Mutating a minibinder against a Pseudomonadota transposase

The target is a transposase from Pseudomonadota, possibly a single domain of it: MIGIGPGTRVMVATRPVDFRKGPDALAALVSADYGGDAFSGVIYVFRAKRADRIKLIWWDGTGLCLMAKRLEQGGFKWPSIQDGVMRLSAAQLGALLEGLDWRRVHGGRRPQAPQIAG

The starting minibinder has 71 residues: DIYVEPEPSGFEVYAEDGDEADVYYDGSTSERIGKNVRVTRLSDDRYRVTYKDRTYIYRVTRNTAVLIAVN

Predicted complex (target, then binder):
């Protein structure tokens, strides 16, 4: 798993994006369409039209990083498109990346608990 | 700009001009349709992808492709 800490900001673009885009195109999309900054250290998460694909882009302090992931079975559980750009906690992102129901990772507890992480 | 799609037996590389390559994880075969994308295996899970004057370093598994450097 990428080194996601408790202070990490995660933003999900809930509208599906055409995944025929490399790191430059995704970084431009963060600025133009979502009002963000791909170099801010925020992890930007992109939803594909395919349910089993996800892309993340972030600046790690030394470089622009990108991860493309494919689920073996099933699809990712996405927020509603009506939510626009939505913030997740680090633990919620971890659940999302595993294809789990990230909505059940909330409430008053802090999501960095080791017994939740695989 | 290029993008990479991981698949069960390999990964696909696509360039913005429609050029492409397929790479198998056993390192035995790389298929190309165009002429501008080149893929070189650096180690068990690291690949250099060259497109025109840009070089991309990817770490690839069956489930993920992580861009770790662009030059």
């Amino acid at each position: 798993m990428i080194g996601i800490g408790p202070g990490t900001r995660v933003m999900v673009a809930t509208r599906p994006v055409d995944f025929r885009k490399g790191p430059d195109a995704l970084a431009a999309l963060v600025s133009a369409d979502y009002g963000g900054d791909a170099f801010s250290g925020v992890i930007y998460v992109f939803r594909a039209k395919r349910a089993d694909r996800i892309k993340l882009i972030w600046w790690d302090g030394t470089g622009l990083c990108l991860m493309a992931k494919r689920l073996e079975q099933g699809g990712f559980k996405w927020p509603s498109i009506q939510d626009g750009v939505m913030r997740l906690s680090a633990a919620q992102l971890g659940a999302l990346l595993e294809g789990l129901d990230w909505r059940r990772v909330h409430g008053g507890r802090r999501p960095q608990a080791p017994q939740i992480a695989g | 700009d290029i993008y990479v799609e991981p698949e069960p037996s390999g990964f696909e590389v696509y360039a913005e001009d429609g050029d492409e390559a397929d790479v198998y994880y056993d390192g035995s075969t790389s298929e190309r349709i165009g002429k501008n994308v080149r893929v070189t295996r650096l180690s068990d899970d690291r690949y250099r992808v060259t497109y025109k004057d840009r070089t991309y370093i990817y770490r690839v598994t069956r489930n993920t492709a992580v861009l770790i450097a662009v030059n």

All structures and changes in binding described here are computational predictions, not experimental observations.

The first step puts tryptophan in place of the binder's Asn63 and is computed to be unfavorable. This loop asparagine hydrogen bonds to the target's Arg70 backbone and to Glu72. The mutant cannot be placed reliably on the target, perhaps because a bulky indole cannot reproduce the bonding of a small amide. The starting design remains the parent sequence.

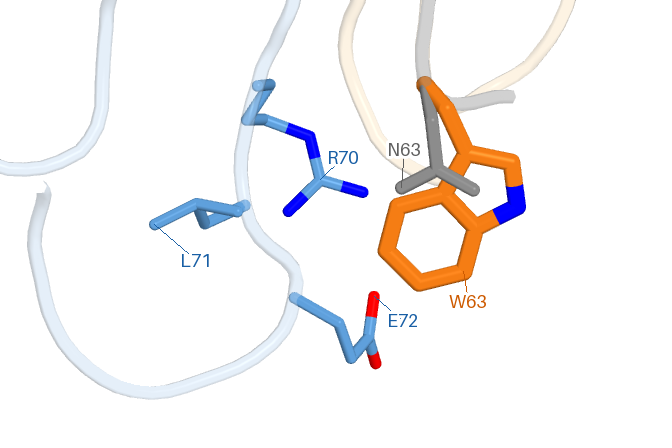
Tryptophan in place of binder Asn63, with the old side chain gray, the new one orange, and target Arg70, Leu71 and Glu72 blue. Throughout, dashed lines are the polar contacts of just the one model drawn; some don't hold up in repeat predictions, and the text doesn't count them.

Aspartate in place of Tyr3, together with tyrosine in place of Ala65, is computed to be strongly unfavorable. Tyr3, on the binder's first strand, lies against target Arg20 and Lys21, while Ala65, on the eighth, pairs its backbone with target Ala68. No dependable complex emerges, so lost ring packing cannot be told apart from crowding at the paired strand.

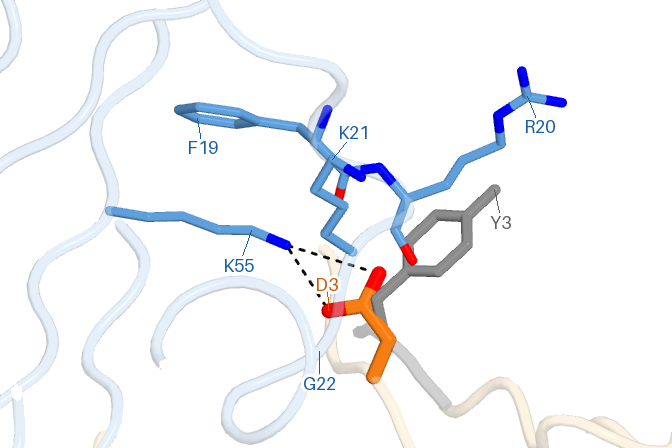
Aspartate in place of binder Tyr3, near target Phe19, Arg20, Lys21 and Lys55.

The next step, aspartate in place of Glu5 and glutamine in place of Asn63, is also computed to be very unfavorable. The binder's Glu5 reaches from the first strand to form salt bridges with target Arg53 and Lys55. Both mutations keep the functional group but alter its reach, and the binding mode becomes uncertain, suggesting that length matters at one or both positions.

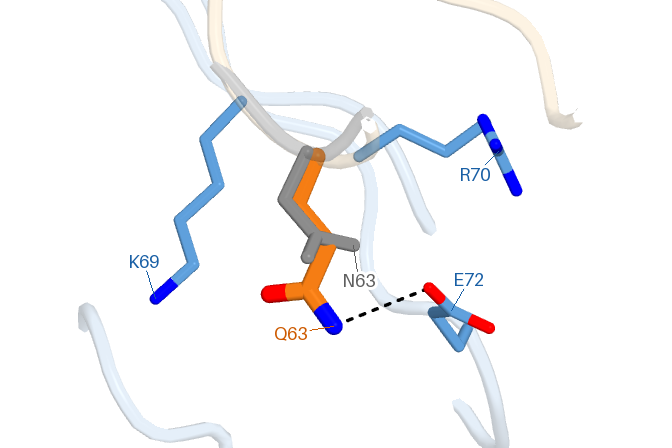
Glutamine in place of binder Asn63, beside target Lys69, Arg70 and Glu72.

Valine in place of Ala65 is computed to be favorable. The backbone bond to target Ala68 persists, and the changes lie elsewhere. Binder Val4 gains a backbone hydrogen bond to target Lys55, and binder Pro6 settles against target Lys69 and Arg70, while the binder's Arg62 and Asn63 give up some hydrogen bonding to Arg70. Valine's preference for strands may subtly reseat the binder. This variant becomes the parent sequence.

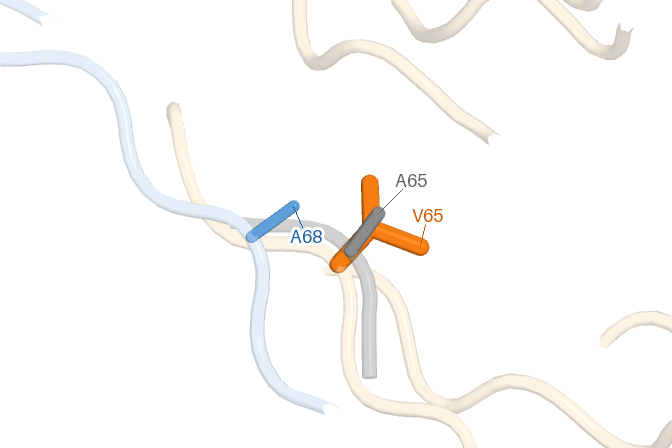
Valine in place of binder Ala65, opposite target Ala68.

Combining valine in place of Ile2, phenylalanine in place of Tyr3 and alanine in place of Val65 is computed to be unfavorable. Each mutated position keeps its contacts, with residue 2 only grazing target Gly22 and Pro23. However, target Lys55 loses its bonds to binder Val4 and Glu5. Undoing the valine at 65 may contribute, though this step does not isolate it.

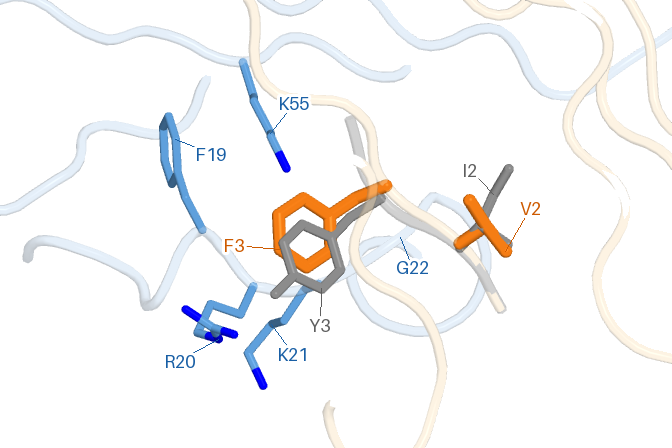
Phenylalanine in place of binder Tyr3 and valine in place of Ile2, near target Arg20, Lys21 and Gly22.

With lysine in place of Ile2, methionine in place of Pro6 and phenylalanine in place of Leu67, the result is computed to be strongly unfavorable. Ile2 is peripheral, but binder Pro6 rests on target Ala68, Lys69 and Arg70, and binder Leu67 on target Pro23 and Leu66. The mutant has no well-defined placement; a flexible methionine or a larger aromatic could spoil either fit.

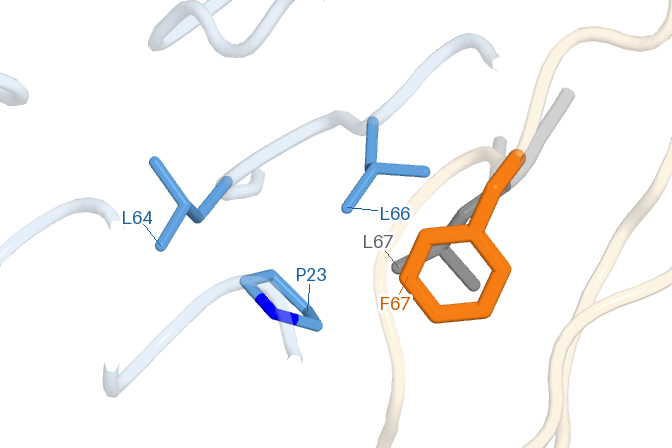
Phenylalanine in place of binder Leu67, beside target Pro23, Leu64 and Leu66.

A step with phenylalanine in place of both Tyr3 and Tyr14, and serine in place of Tyr24, is computed to be favorable. Phe3 still covers target Arg20 and Lys21, so the hydroxyl seems dispensable. Binder positions 14 and 24, on the second and third strands, make no lasting contact with the target. Binder Thr64 gains packing against target Lys69, but the contacts do not clearly explain the improvement. All three mutations enter the parent sequence.

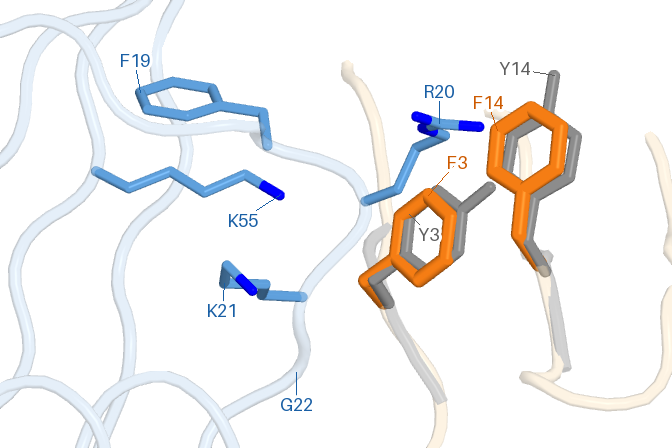
Phenylalanine in place of binder Tyr3 and Tyr14, with target Phe19, Arg20 and Lys21.

Tryptophan in place of Glu5, threonine in place of Asn63 and tyrosine in place of Thr64 make a set that is computed to be highly unfavorable. It removes the carboxylate serving target Arg53 and Lys55 and the amide serving target Arg70 and Glu72, and puts a large ring where threonine meets target Met67 and Lys69. Any of these could explain why no reliable complex is predicted.

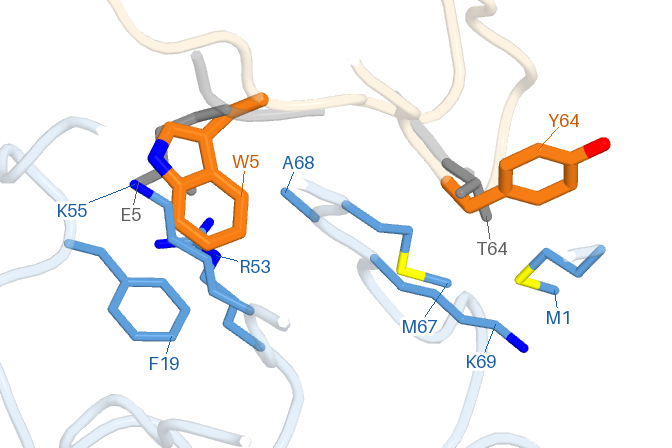
Tryptophan in place of binder Glu5 and tyrosine in place of Thr64, near target Arg53, Lys55, Met67 and Lys69.

Leucine in place of Ile2 with glycine in place of Glu5 is likewise computed to be strongly unfavorable. The binder's position is unresolved. Since Ile2 hardly reaches the target, the likelier cause is glycine, which cannot form the salt bridges and tends to destabilize strands.

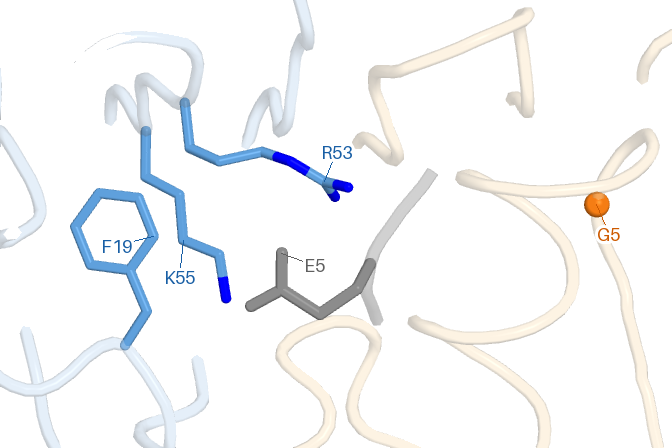
Glycine in place of binder Glu5, overlaid on the parent's pose, with target Phe19, Arg53 and Lys55.

Next come aspartate in place of Pro8, asparagine in place of Thr64 and alanine in place of Val65, a combination computed to be very unfavorable. In the parent sequence, the loop residue Pro8 leans on target Arg70, and Thr64 and Val65 are branched residues suited to a strand. Packing and strand stability may both suffer, but the modelled complex is too uncertain to say.

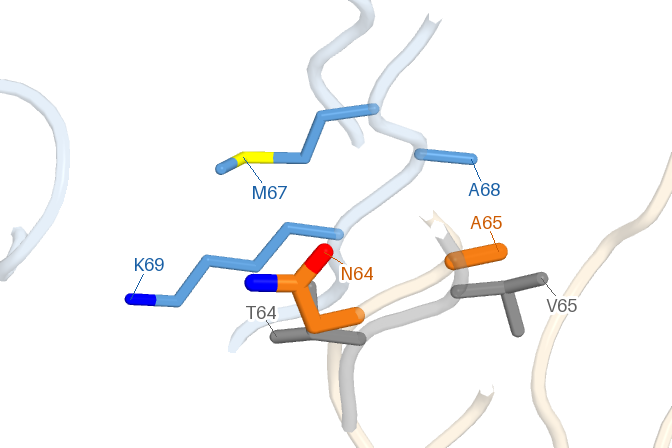
Asparagine in place of binder Thr64 and alanine in place of Val65, overlaid on the parent's pose, with target Met67, Ala68 and Lys69.

On its own, aspartate in place of Arg62 is computed to be unfavorable. This binder loop arginine forms a salt bridge with target Glu72, whereas the aspartate holds no persistent contact. Reversing the charge plausibly turns attraction into repulsion.

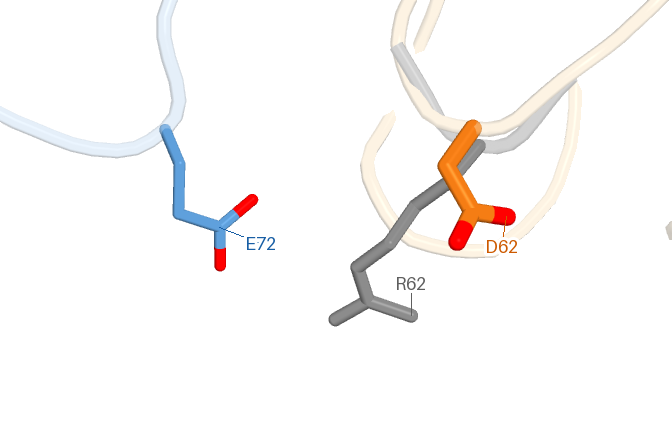
Aspartate in place of binder Arg62, near target Glu72.

Aspartate in place of Pro8, now alone, is computed to be strongly unfavorable. Packing against target Arg70 gives way to a salt bridge with the same residue, which looks attractive on paper. The inference is that proline's nonpolar ring, or its restraint on the loop, is worth more than an ion pair.

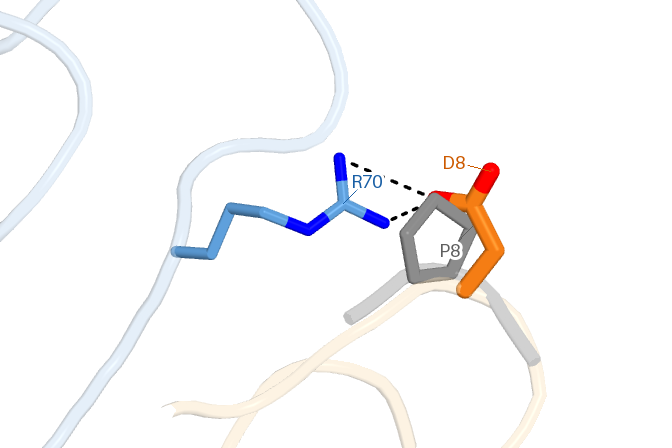
Aspartate in place of binder Pro8, beside target Arg70.

Serine in place of Phe3, with alanine in place of Val65, is computed to be favorable. The serine gives up the ring's contact with target Lys21, but still touches Arg20 and adds hydrogen bonds to the target's Phe19 backbone and Lys55. Binder Glu5 now meets target Phe19, and binder Phe14 meets target Arg20, as though the smaller residue allows a closer approach. Binder Arg62 regains its backbone bond to target Arg70, while binder Val4 and Pro6 lose some contacts. The new bonds point toward serine, although its effect is not isolated. Both mutations pass into the parent sequence.

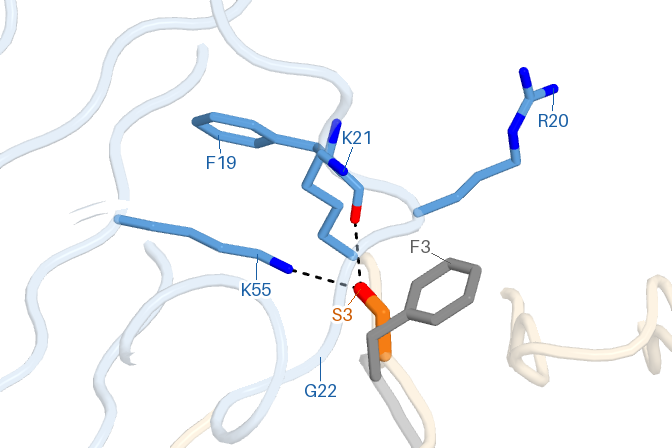
Serine in place of binder Phe3, among target Phe19, Arg20, Lys21 and Lys55.

In this new background, aspartate in place of Arg62 is again computed to be unfavorable. The backbone bond to target Arg70 survives and the nearby like charge is relieved, but the salt bridge to target Glu72 disappears. That bridge appears to outweigh any repulsion between the arginines.

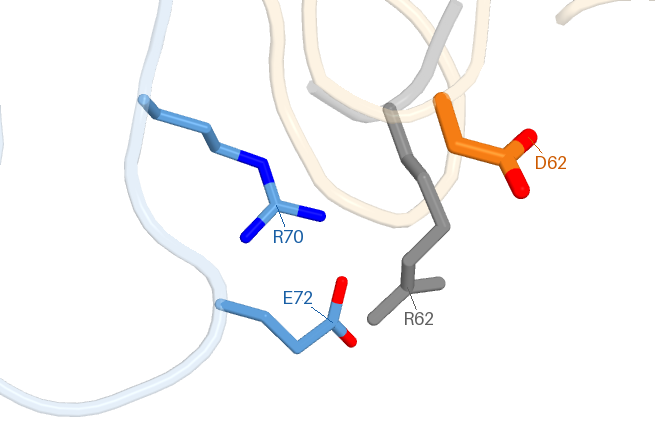
Aspartate in place of binder Arg62, with target Arg70 and Glu72.

Introducing alanine in place of Ser3, tyrosine in place of Glu7 and phenylalanine in place of Tyr58 is computed to be highly unfavorable. Alanine keeps contact with target Arg20 but lacks the hydroxyl for serine's hydrogen bonds. Binder position 7 trades a salt bridge with target Arg53 for a glancing touch on Arg70, and position 58, on the seventh strand, loses its faint contact with target Pro23 and Leu66. The polar losses on the first strand probably dominate.

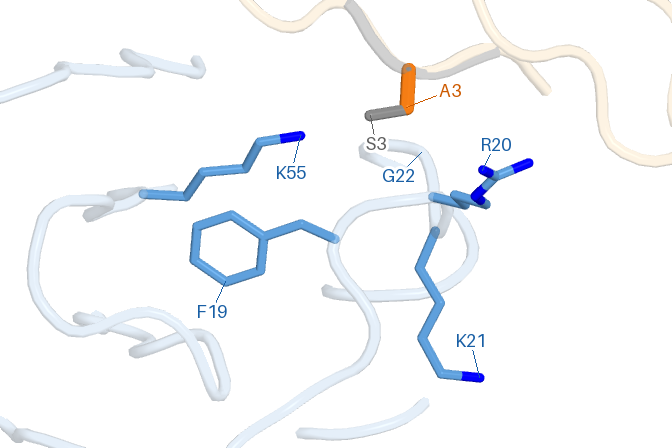
Alanine in place of binder Ser3, near target Phe19, Arg20 and Lys55.

Histidine in place of Asp1 plus leucine in place of Arg62 is computed to be strongly unfavorable. Binder Asp1 hydrogen bonds to the backbone of target Gly22, Asp24 and Ala25 at the start of a helix, where a carboxylate makes a natural cap. Histidine would cap it less well, and leucine cannot form the bridge to target Glu72. The mutant finds no convincing position on the target.

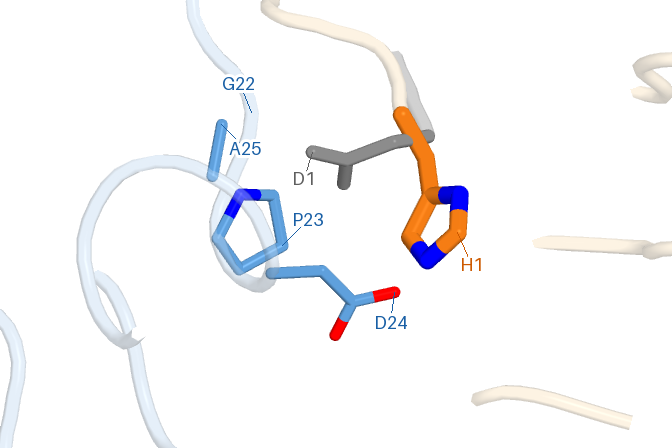
Histidine in place of binder Asp1, overlaid on the parent's pose, with target Gly22, Pro23, Asp24 and Ala25.

The pairing of serine in place of Ala65 and alanine in place of Leu67 is computed to be unfavorable. Serine preserves the backbone bond to target Ala68. Alanine at 67 merely brushes target Leu66, without leucine's backbone bond there or its contact with target Pro23, so lost hydrophobic packing is a reasonable explanation.

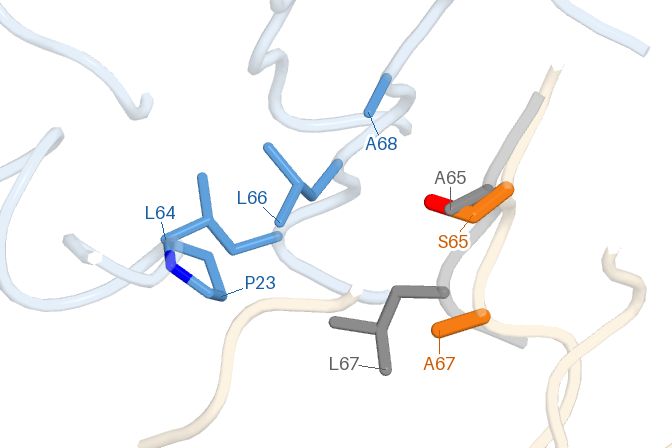
Serine in place of binder Ala65 and alanine in place of Leu67, with target Pro23, Leu66 and Ala68.

Valine in place of Ile2 is computed to be essentially neutral. Either side chain only skims target Gly22 and Pro23, so a methyl group seems to matter little here. The parent sequence is kept.

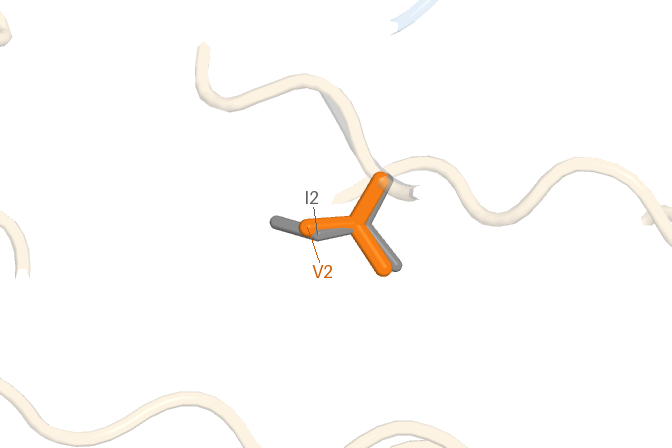
Valine in place of binder Ile2, with no target residue near enough to draw.

The best design overall has this sequence: DISVEPEPSGFEVFAEDGDEADVSYDGSTSERIGKNVRVTRLSDDRYRVTYKDRTYIYRVTRNTAVLIAVN

Relative to the start, it carries serine in place of Tyr3, phenylalanine in place of Tyr14 and serine in place of Tyr24, with position 65 back at alanine. The net change is computed to be strongly favorable, and the interface is modelled with confidence.

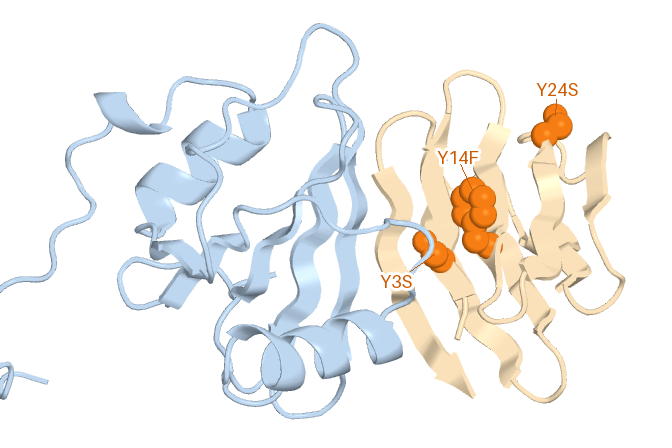
The final complex, with the target pale blue, the binder pale orange and side chains that differ from the start as orange spheres.

The predictions favor a binder that engages this target through its first and eighth strands and their adjoining loops. On the first, they favor aspartate at 1 to cap the target helix, serine at 3 to bond with target Phe19 and Lys55, and glutamates at 5 and 7 facing the basic patch around target Arg53. Prolines stay at 6 and 8, and phenylalanine at 14 adds packing against target Arg20. At the other end, they favor arginine at 62 and asparagine at 63 toward target Glu72 and Arg70, threonine at 64, alanine or valine at 65 depending on the background, and leucine at 67 against target Pro23 and Leu66. Position 2 accepts isoleucine or valine.

Single mutations argue against aspartate at binder positions 8 and 62 and tryptophan at 63. Less directly, the combined mutations argue against removing the acids at 1, 5 and 7, shortening Glu5, placing aromatics at 64 or 65, and making Leu67 either larger or smaller.